# Designing an antibody against an archaeal glutaredoxin domain

The target is a glutaredoxin domain-containing protein from unclassified Candidatus Bathyarchaeota. Its site spans helices and neighbouring loops, mixing charged side chains with nonpolar patches.

Target sequence: MFILTLYEVGLALKAIVYTTPTCPNCKVLERFLNELGVEYEEKNMLDLDVQTELIMMDVFTTSAPILRVGDKFLTIKELFNGGKLNVRLIKDVLGVEGSG

Starting antibody Fv: VH: QVQLVESGGGVVRPGRSLRLSCAASGFTFSRKGMNWVRQAPGKGLEWVAYIRHNGSKKYYRDSVKGRFTISRDDSKNTLYLQMNSLRTEDTAVYYCARRQELYDEERDIYYFKLVWGLGTTVTVSS VL: DIVMTQSPLSLSVTPGEPASISCRSSQSLLEFDNYHYLDWYLQKPGHSPQLLIYLGSYRASGVPDRFSGSGSGTEYTLKISRVEAEDVGVYYCMQDLDTPLTFGQGTKLEIK

Residues are numbered sequentially along each chain, not by an antibody convention. All structures and binding effects described here are computed, and none is measured. Each round is compared with the baseline, the best design so far, and its edits carry forward only if they improve on it.

## The first heavy-chain and light-chain loops and their neighbours

Q: In round 1, what do heavy-chain Gly33Pro and light-chain Glu31Ile do to the starting design?

A: The pair is predicted to be helpful and forms the new baseline. Proline rests against target Asn34 and Glu35, where glycine has no steady contact. Isoleucine gives up glutamate's salt bridge to target Arg31 but covers Pro24 as well as Val28. Nearby, light-chain Phe32 moves from target Pro24 to Ile76 and Phe80. Better nonpolar packing plausibly outweighs the lost bridge, though neither edit is tested alone.

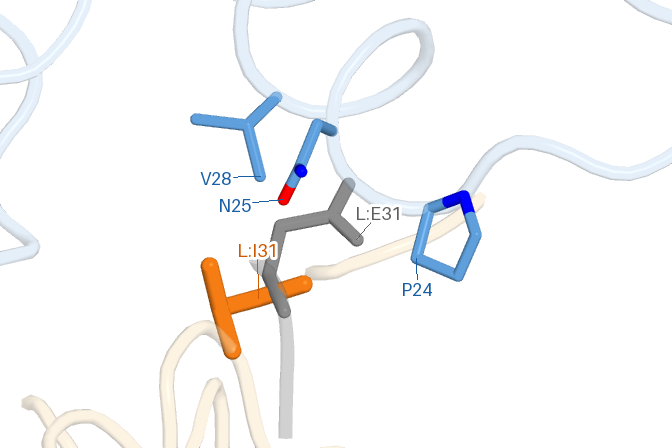
Light-chain Glu31Ile near target Pro24, Asn25 and Val28, with the old binder laid onto the new pose, the old side chain gray, the new one orange and target residues blue. Dashes in these pictures mark polar contacts in a single prediction; the text follows the consensus of the predictions, so the two can differ.

Q: How does round 2 fare with heavy-chain Gln100Ile and light-chain Asn34Glu?

A: It is predicted to be harmful. Isoleucine loses glutamine's faint contact with target Gly100, while glutamate, like asparagine, only grazes the loop around target Gly82. These marginal contacts explain little, although heavy-chain Lys32 also loses its salt bridge to target Glu35.

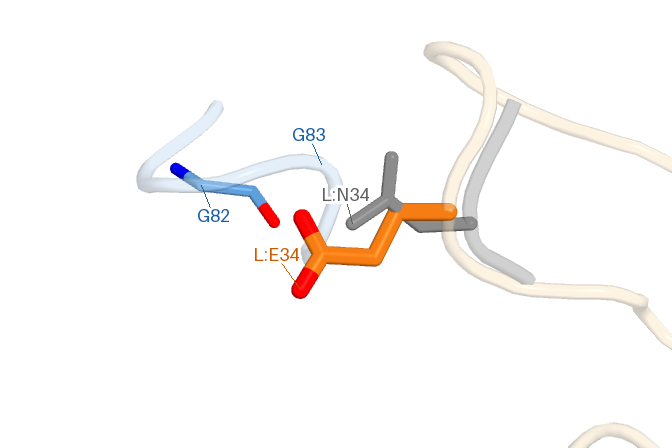
Light-chain Asn34Glu beside target Gly82 and Gly83.

Q: Round 3 combines heavy-chain Tyr103Glu with light-chain Tyr35Val and Pro100Leu. What follows?

A: Predicted to be helpful, all three join the baseline. Glutamate turns a hydrogen bond with target Arg88 into a salt bridge, a charge match that may underlie the gain. The smaller valine keeps tyrosine's contact with target Gly83 but leaves Lys84. Light-chain position 100 makes no lasting contact either way, though its neighbour Thr99 gains a hydrogen bond to target Asn34.

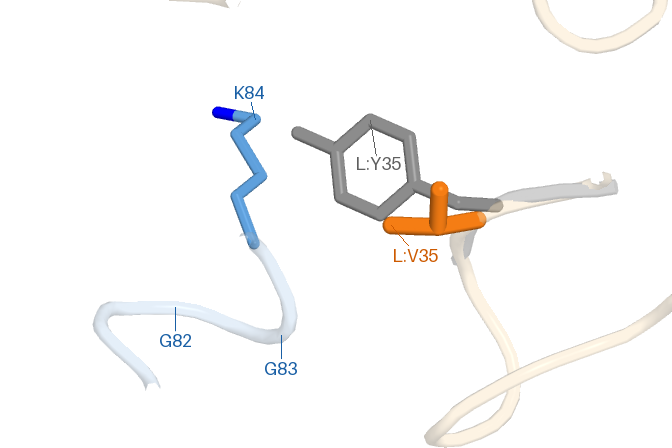
Light-chain Tyr35Val beside target Gly82, Gly83 and Lys84.

Q: What comes of light-chain Ile31Met and Phe32Ile in round 4?

A: Together they are predicted to be very harmful. Methionine still covers target Pro24 and Val28. The new isoleucine, however, retains only target Asn25, losing the ring's contacts with Ile76, Phe80 and Gly83. A short, branched side chain probably cannot reach that nonpolar patch.

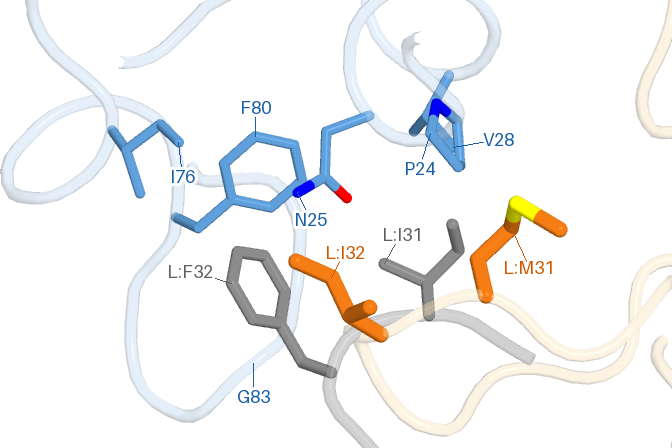
Light-chain Ile31Met and Phe32Ile among target Pro24, Asn25, Val28, Ile76 and Phe80.

## Around target Lys27, Val28 and Arg88

Q: What is the effect of round 5, heavy-chain Asp108Glu with light-chain Tyr37Met?

A: The effect is predicted to be strongly harmful. Glutamate keeps aspartate's charge yet loses its salt bridge to target Arg88, suggesting that geometry matters too. Methionine only brushes target Val28 and Arg31, where tyrosine's broad ring packs. Either loss could contribute.

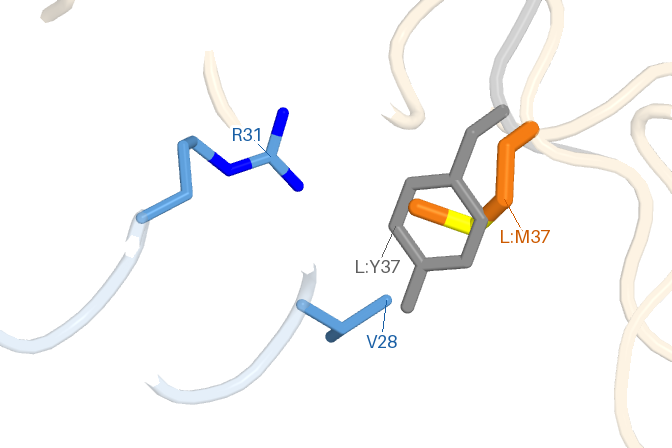
Light-chain Tyr37Met near target Val28 and Arg31.

Q: Round 6 tries heavy-chain Asp108Gln and light-chain Leu97Trp. How does it compare?

A: This pairing is predicted to be harmful. Tryptophan extends leucine's contact with target Lys27 to Pro24 and Val28, but neutral glutamine drops the salt bridge to target Arg88 and finds no replacement. A wider footprint in one place apparently need not repay a loss in another.

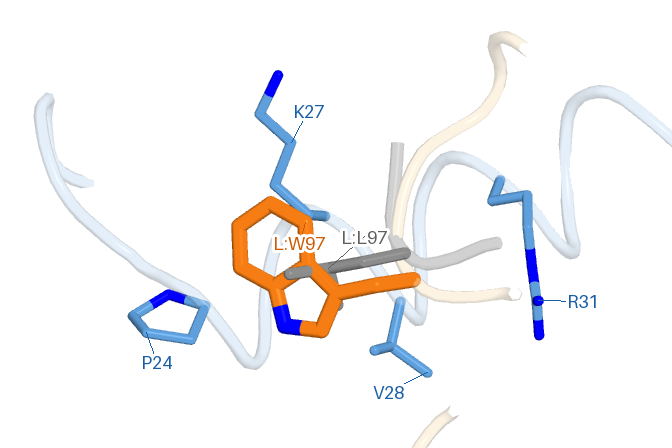
Light-chain Leu97Trp with target Pro24, Lys27, Val28 and Arg31.

Q: What happens with light-chain Ile31Tyr and Asp98Lys in round 7?

A: The edits are predicted to be very harmful. Tyrosine meets target Pro24 and Val28, as isoleucine does. Lysine loses aspartate's salt bridge to target Lys27 and has no stable partner. Putting a positive charge near that target lysine is a likely cost, though tyrosine's bulk may also matter.

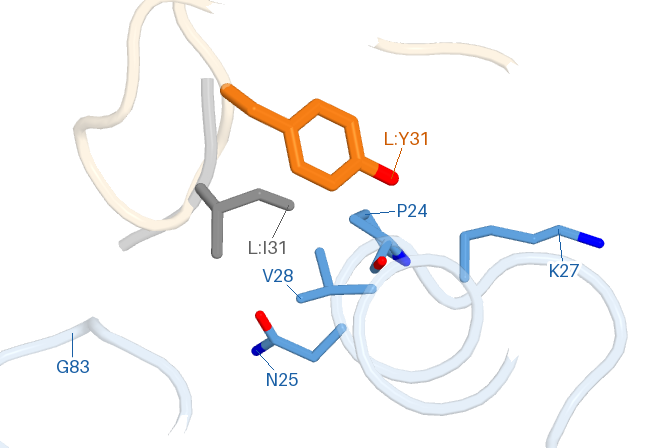
Light-chain Ile31Tyr near target Pro24, Lys27 and Val28.

## The heavy chain around target Glu35 and Lys91

Q: Round 8 makes heavy-chain Lys32Arg, Pro33Ala and Glu101Phe. What is the result?

A: The set is predicted to be severely harmful. Arginine contacts target Gly100 instead of bonding to Glu35, and alanine only skims target Asn34 and Glu35, where proline packs. Phenylalanine gains packing on target Phe32, Leu36, Val87 and Ser99 but sacrifices the salt bridge to Lys91. The added nonpolar contact seems insufficient to offset these losses.

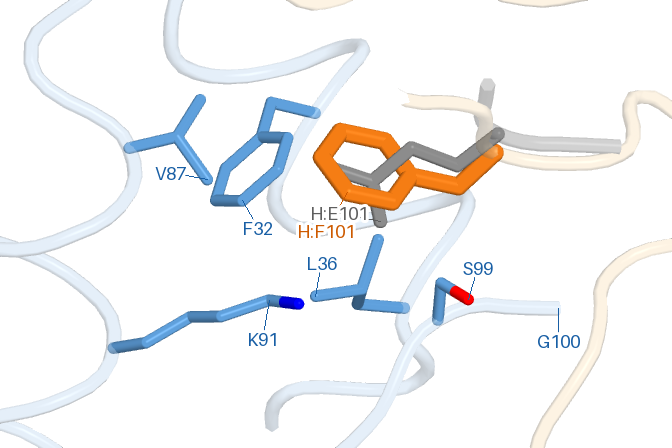
Heavy-chain Glu101Phe among target Phe32, Leu36, Val87 and Lys91.

Q: How do heavy-chain Tyr50Leu and Phe112Glu perform in round 9?

A: They are predicted to be very harmful. In the baseline, the tyrosine hardly reaches target Asn34, while the phenylalanine lies against target Arg31 and Glu35. The edited antibody cannot be placed reliably, so its contacts are unknown. Replacing a packing ring with an acid beside target Glu35 is one plausible cause.

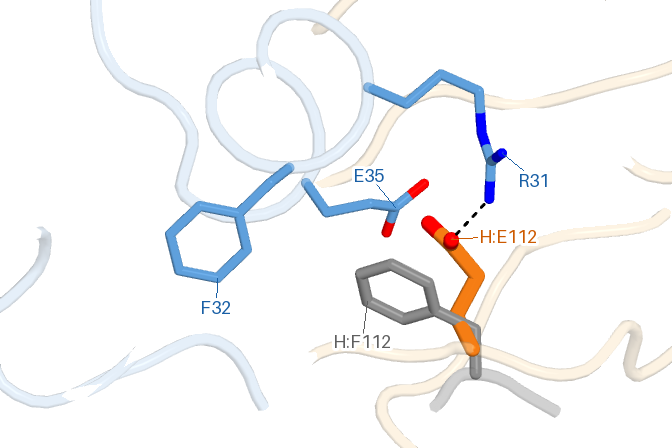
Heavy-chain Phe112Glu with target Arg31, Phe32 and Glu35.

Q: What about heavy-chain Tyr110Glu and Phe112Arg in round 10?

A: A strongly harmful effect is predicted. Glutamate stays against target Val87 but loses tyrosine's hydrogen bond to Arg88. Arginine loses phenylalanine's packing on target Glu35 and brings positive charge close to target Arg31. With round 9, this suggests that heavy-chain position 112 suits an uncharged ring, although neither round isolates it.

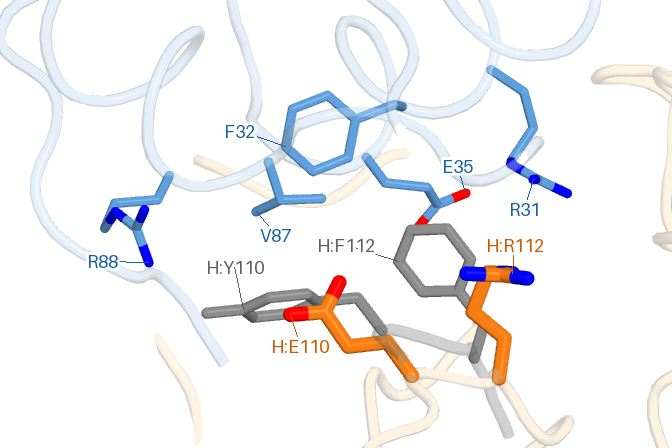
Heavy-chain Tyr110Glu and Phe112Arg near target Arg31, Glu35, Val87 and Arg88.

Q: Round 11 introduces heavy-chain Pro33Tyr and Arg99Asp. Where does that lead?

A: The combination is predicted to be very harmful. Tyrosine hydrogen-bonds to target Asn34 and Tyr40 but lacks proline's packing on Glu35. Aspartate forms a salt bridge with target Arg31 in place of arginine's bridge to Glu35. The antibody shifts, and heavy-chain His53 loses hold of target Gly37, so the new bonds may come at the expense of the overall fit.

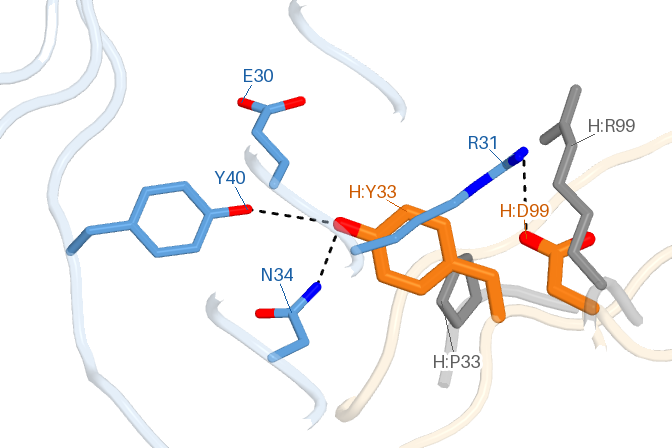
Heavy-chain Pro33Tyr and Arg99Asp near target Arg31, Asn34 and Tyr40, with the old binder laid onto the new pose.

Q: What do heavy-chain Arg98Lys and Glu101Arg, plus light-chain Asp98Arg, do in round 12?

A: These edits are predicted to be severely harmful. In the baseline, the three positions respectively hydrogen-bond to the backbone of target Gly100 and form salt bridges with target Lys91 and Lys27. No trustworthy arrangement emerges afterwards, but turning acids that face lysines into arginines probably replaces attraction with repulsion.

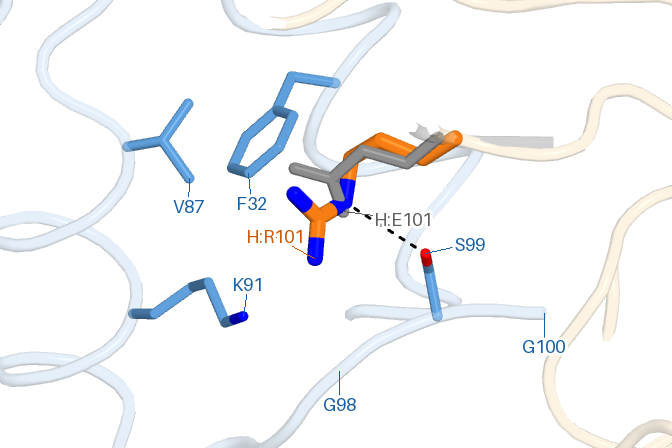
Heavy-chain Glu101Arg with target Val87, Lys91, Ser99 and Gly100.

## The target's Gly82 loop and the surrounding helices

Q: Round 13 pairs light-chain Phe32Met with Asn34Glu. How does it turn out?

A: It is predicted to be helpful, and both edits enter the baseline. Flexible methionine leaves target Asn25 but preserves contact with Ile76, Phe80 and Gly83. Glutamate packs against target Gly82 instead of hydrogen-bonding to its backbone. Light-chain Ile31 and Tyr37 both gain contact with target Gly83, suggesting a closer fit along this loop. Asn34Glu also appears in round 2, so an edit from a rejected pair need not be unusable.

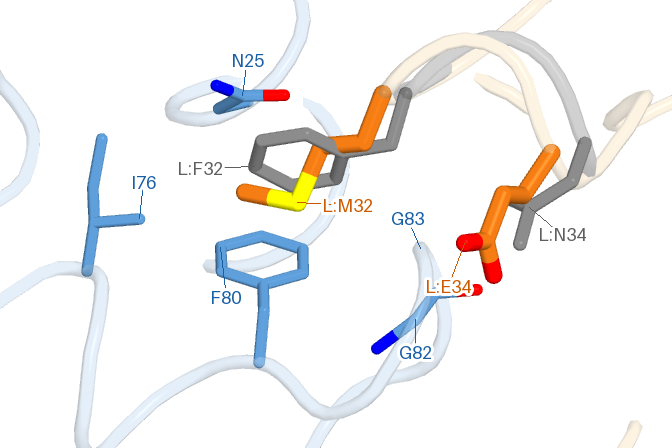
Light-chain Phe32Met and Asn34Glu beside target Ile76, Phe80, Gly82 and Gly83.

Q: What results from heavy-chain Arg99Tyr and Glu101Asp with light-chain Glu34His in round 14?

A: The trio is predicted to be harmful. Tyrosine replaces a close approach of like charges with a hydrogen bond to target Arg31, but both this position and heavy-chain Lys32 lose their salt bridges to target Glu35. Aspartate keeps the bridge to target Lys91 without reaching Ser99, and histidine remains against target Gly82. Lost charge pairing at Glu35 is a likely cost.

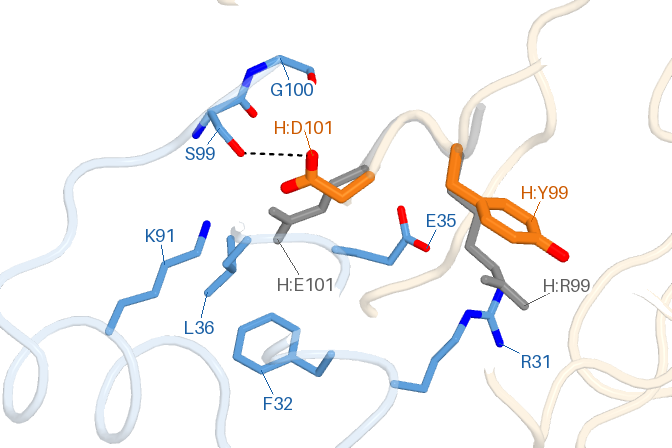
Heavy-chain Arg99Tyr and Glu101Asp near target Arg31, Glu35, Lys91 and Ser99.

Q: Round 15 brings heavy-chain Asp108Trp with light-chain Asp98Trp and Thr99Asn. What changes?

A: The edits are predicted to be harmless but bring no clear gain, so the baseline stays. Salt bridges give way to packing, with the heavy-chain tryptophan on target Arg88 and the light-chain one on target Lys27 and Glu30. Asparagine preserves threonine's hydrogen bond to target Asn34. Broad rings lying against long charged side chains may compensate for the missing bridges.

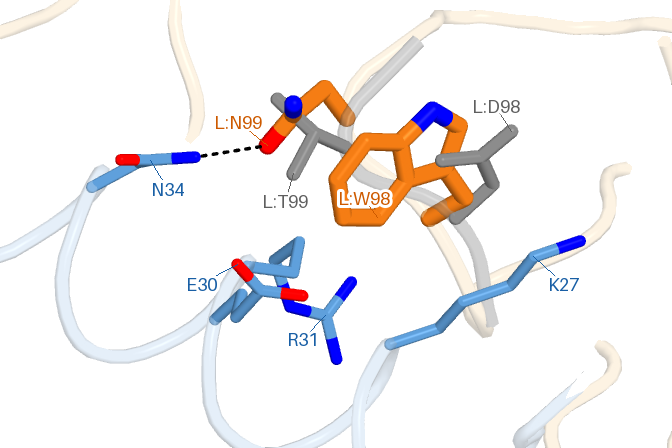
Light-chain Asp98Trp and Thr99Asn beside target Lys27, Glu30 and Asn34.

Q: How does round 16 go, with heavy-chain Lys32His and Glu101Trp?

A: It is predicted to be very harmful. Histidine keeps a hydrogen bond to the backbone of target Glu35 but, being mostly neutral, lacks lysine's salt bridge. Tryptophan lies against target Lys91 and Gly98 through Gly100, giving up the bridge to Lys91. Here packing appears to be a poor substitute for charge pairing.

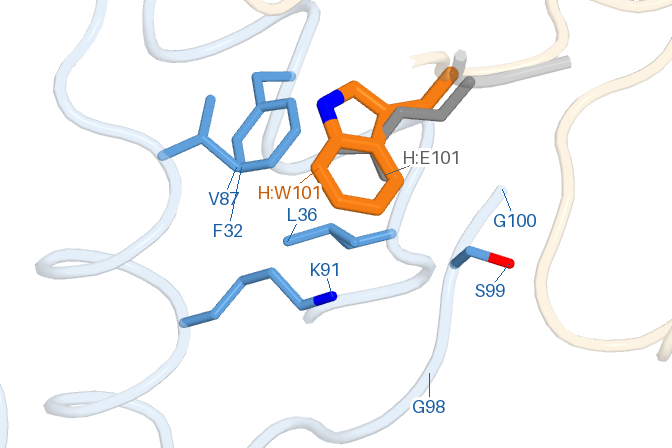
Heavy-chain Glu101Trp among target Lys91, Gly98, Ser99 and Gly100.

Q: What do light-chain Ile31Leu and Tyr58Ser bring in round 17?

A: Their joint effect is predicted to be harmful. Leucine keeps target Pro24, Val28 and Phe80 but trades Gly83 for Asn25, and serine loses tyrosine's slight contact with target Lys84. Light-chain Tyr37 also comes off target Arg31. These modest changes point to no clear cause.

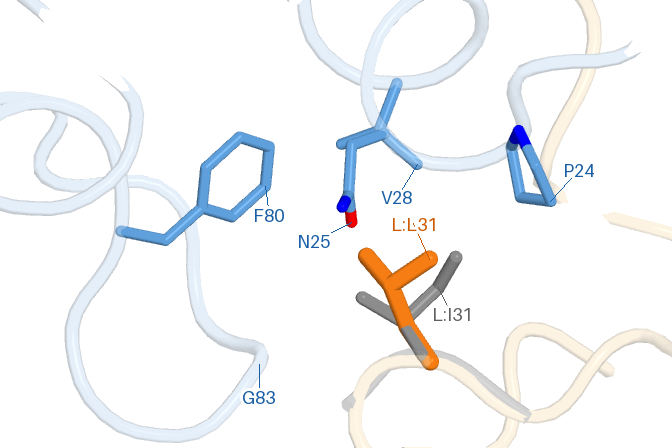
Light-chain Ile31Leu with target Pro24, Asn25, Val28, Phe80 and Gly83.

Q: Round 18 tests light-chain Met32Ser and Thr99Gln. What is the outcome?

A: The pair is predicted to be harmful. Small, polar serine hydrogen-bonds to the backbone of target Gly82 but abandons methionine's packing on Ile76, Phe80 and Gly83. Glutamine loses the hydrogen bond to target Asn34 and only grazes Arg31. As in round 4, leaving the nonpolar patch probably contributes.

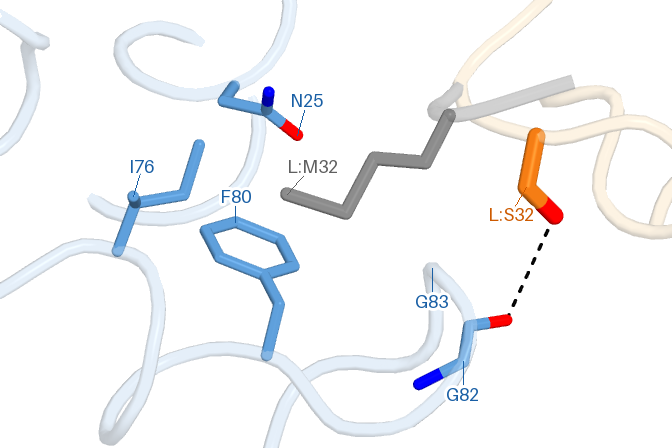
Light-chain Met32Ser near target Ile76, Phe80, Gly82 and Gly83.

## The whole interface

The best design is the baseline from round 13, predicted to be far better than the start. It carries heavy-chain Gly33Pro and Tyr103Glu, and light-chain Glu31Ile, Phe32Met, Asn34Glu, Tyr35Val and Pro100Leu.

Final design: VH: QVQLVESGGGVVRPGRSLRLSCAASGFTFSRKPMNWVRQAPGKGLEWVAYIRHNGSKKYYRDSVKGRFTISRDDSKNTLYLQMNSLRTEDTAVYYCARRQELEDEERDIYYFKLVWGLGTTVTVSS VL: DIVMTQSPLSLSVTPGEPASISCRSSQSLLIMDEVHYLDWYLQKPGHSPQLLIYLGSYRASGVPDRFSGSGSGTEYTLKISRVEAEDVGVYYCMQDLDTLLTFGQGTKLEIK

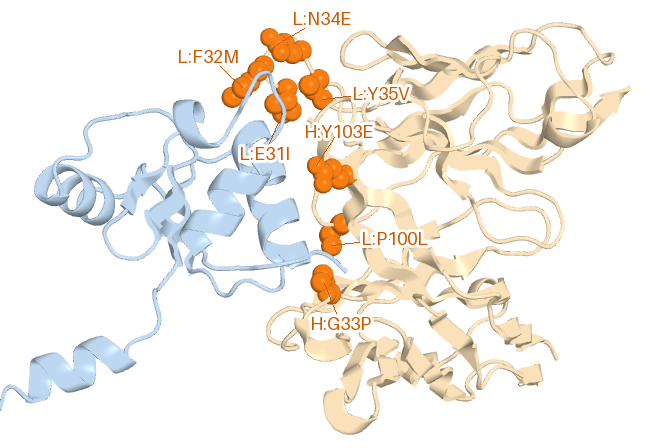
The final complex, with the target pale blue, the antibody pale orange and side chains that differ from the start as orange spheres.

Because edits come in groups, preferences at single positions are inferences. On the heavy chain, the predictions favor complementary charges: Lys32 and Arg99 facing target Glu35, Glu101 facing target Lys91, and Glu103 and Asp108 facing target Arg88. They also favor compact heavy-chain Pro33 against target Asn34 and Glu35, and aromatic heavy-chain Tyr110 and Phe112 against target Val87 and Arg31, respectively.

On the light chain, they favor nonpolar Ile31 over target Pro24 and Val28, and a nonpolar side chain at position 32 long enough to reach target Ile76 and Phe80. Light-chain Tyr37 supplies a ring against target Val28 and Arg31, while light-chain position 99 suits a small hydrogen-bonding partner for target Asn34. Tryptophan appears tolerable in place of the acids at heavy-chain 108 and light-chain 98.

The predictions disfavor positive charges facing target Lys27 or Lys91, either charge at heavy-chain 112, short side chains at light-chain 32, and extra packing bought by giving up the salt bridges to target Glu35 and Lys91.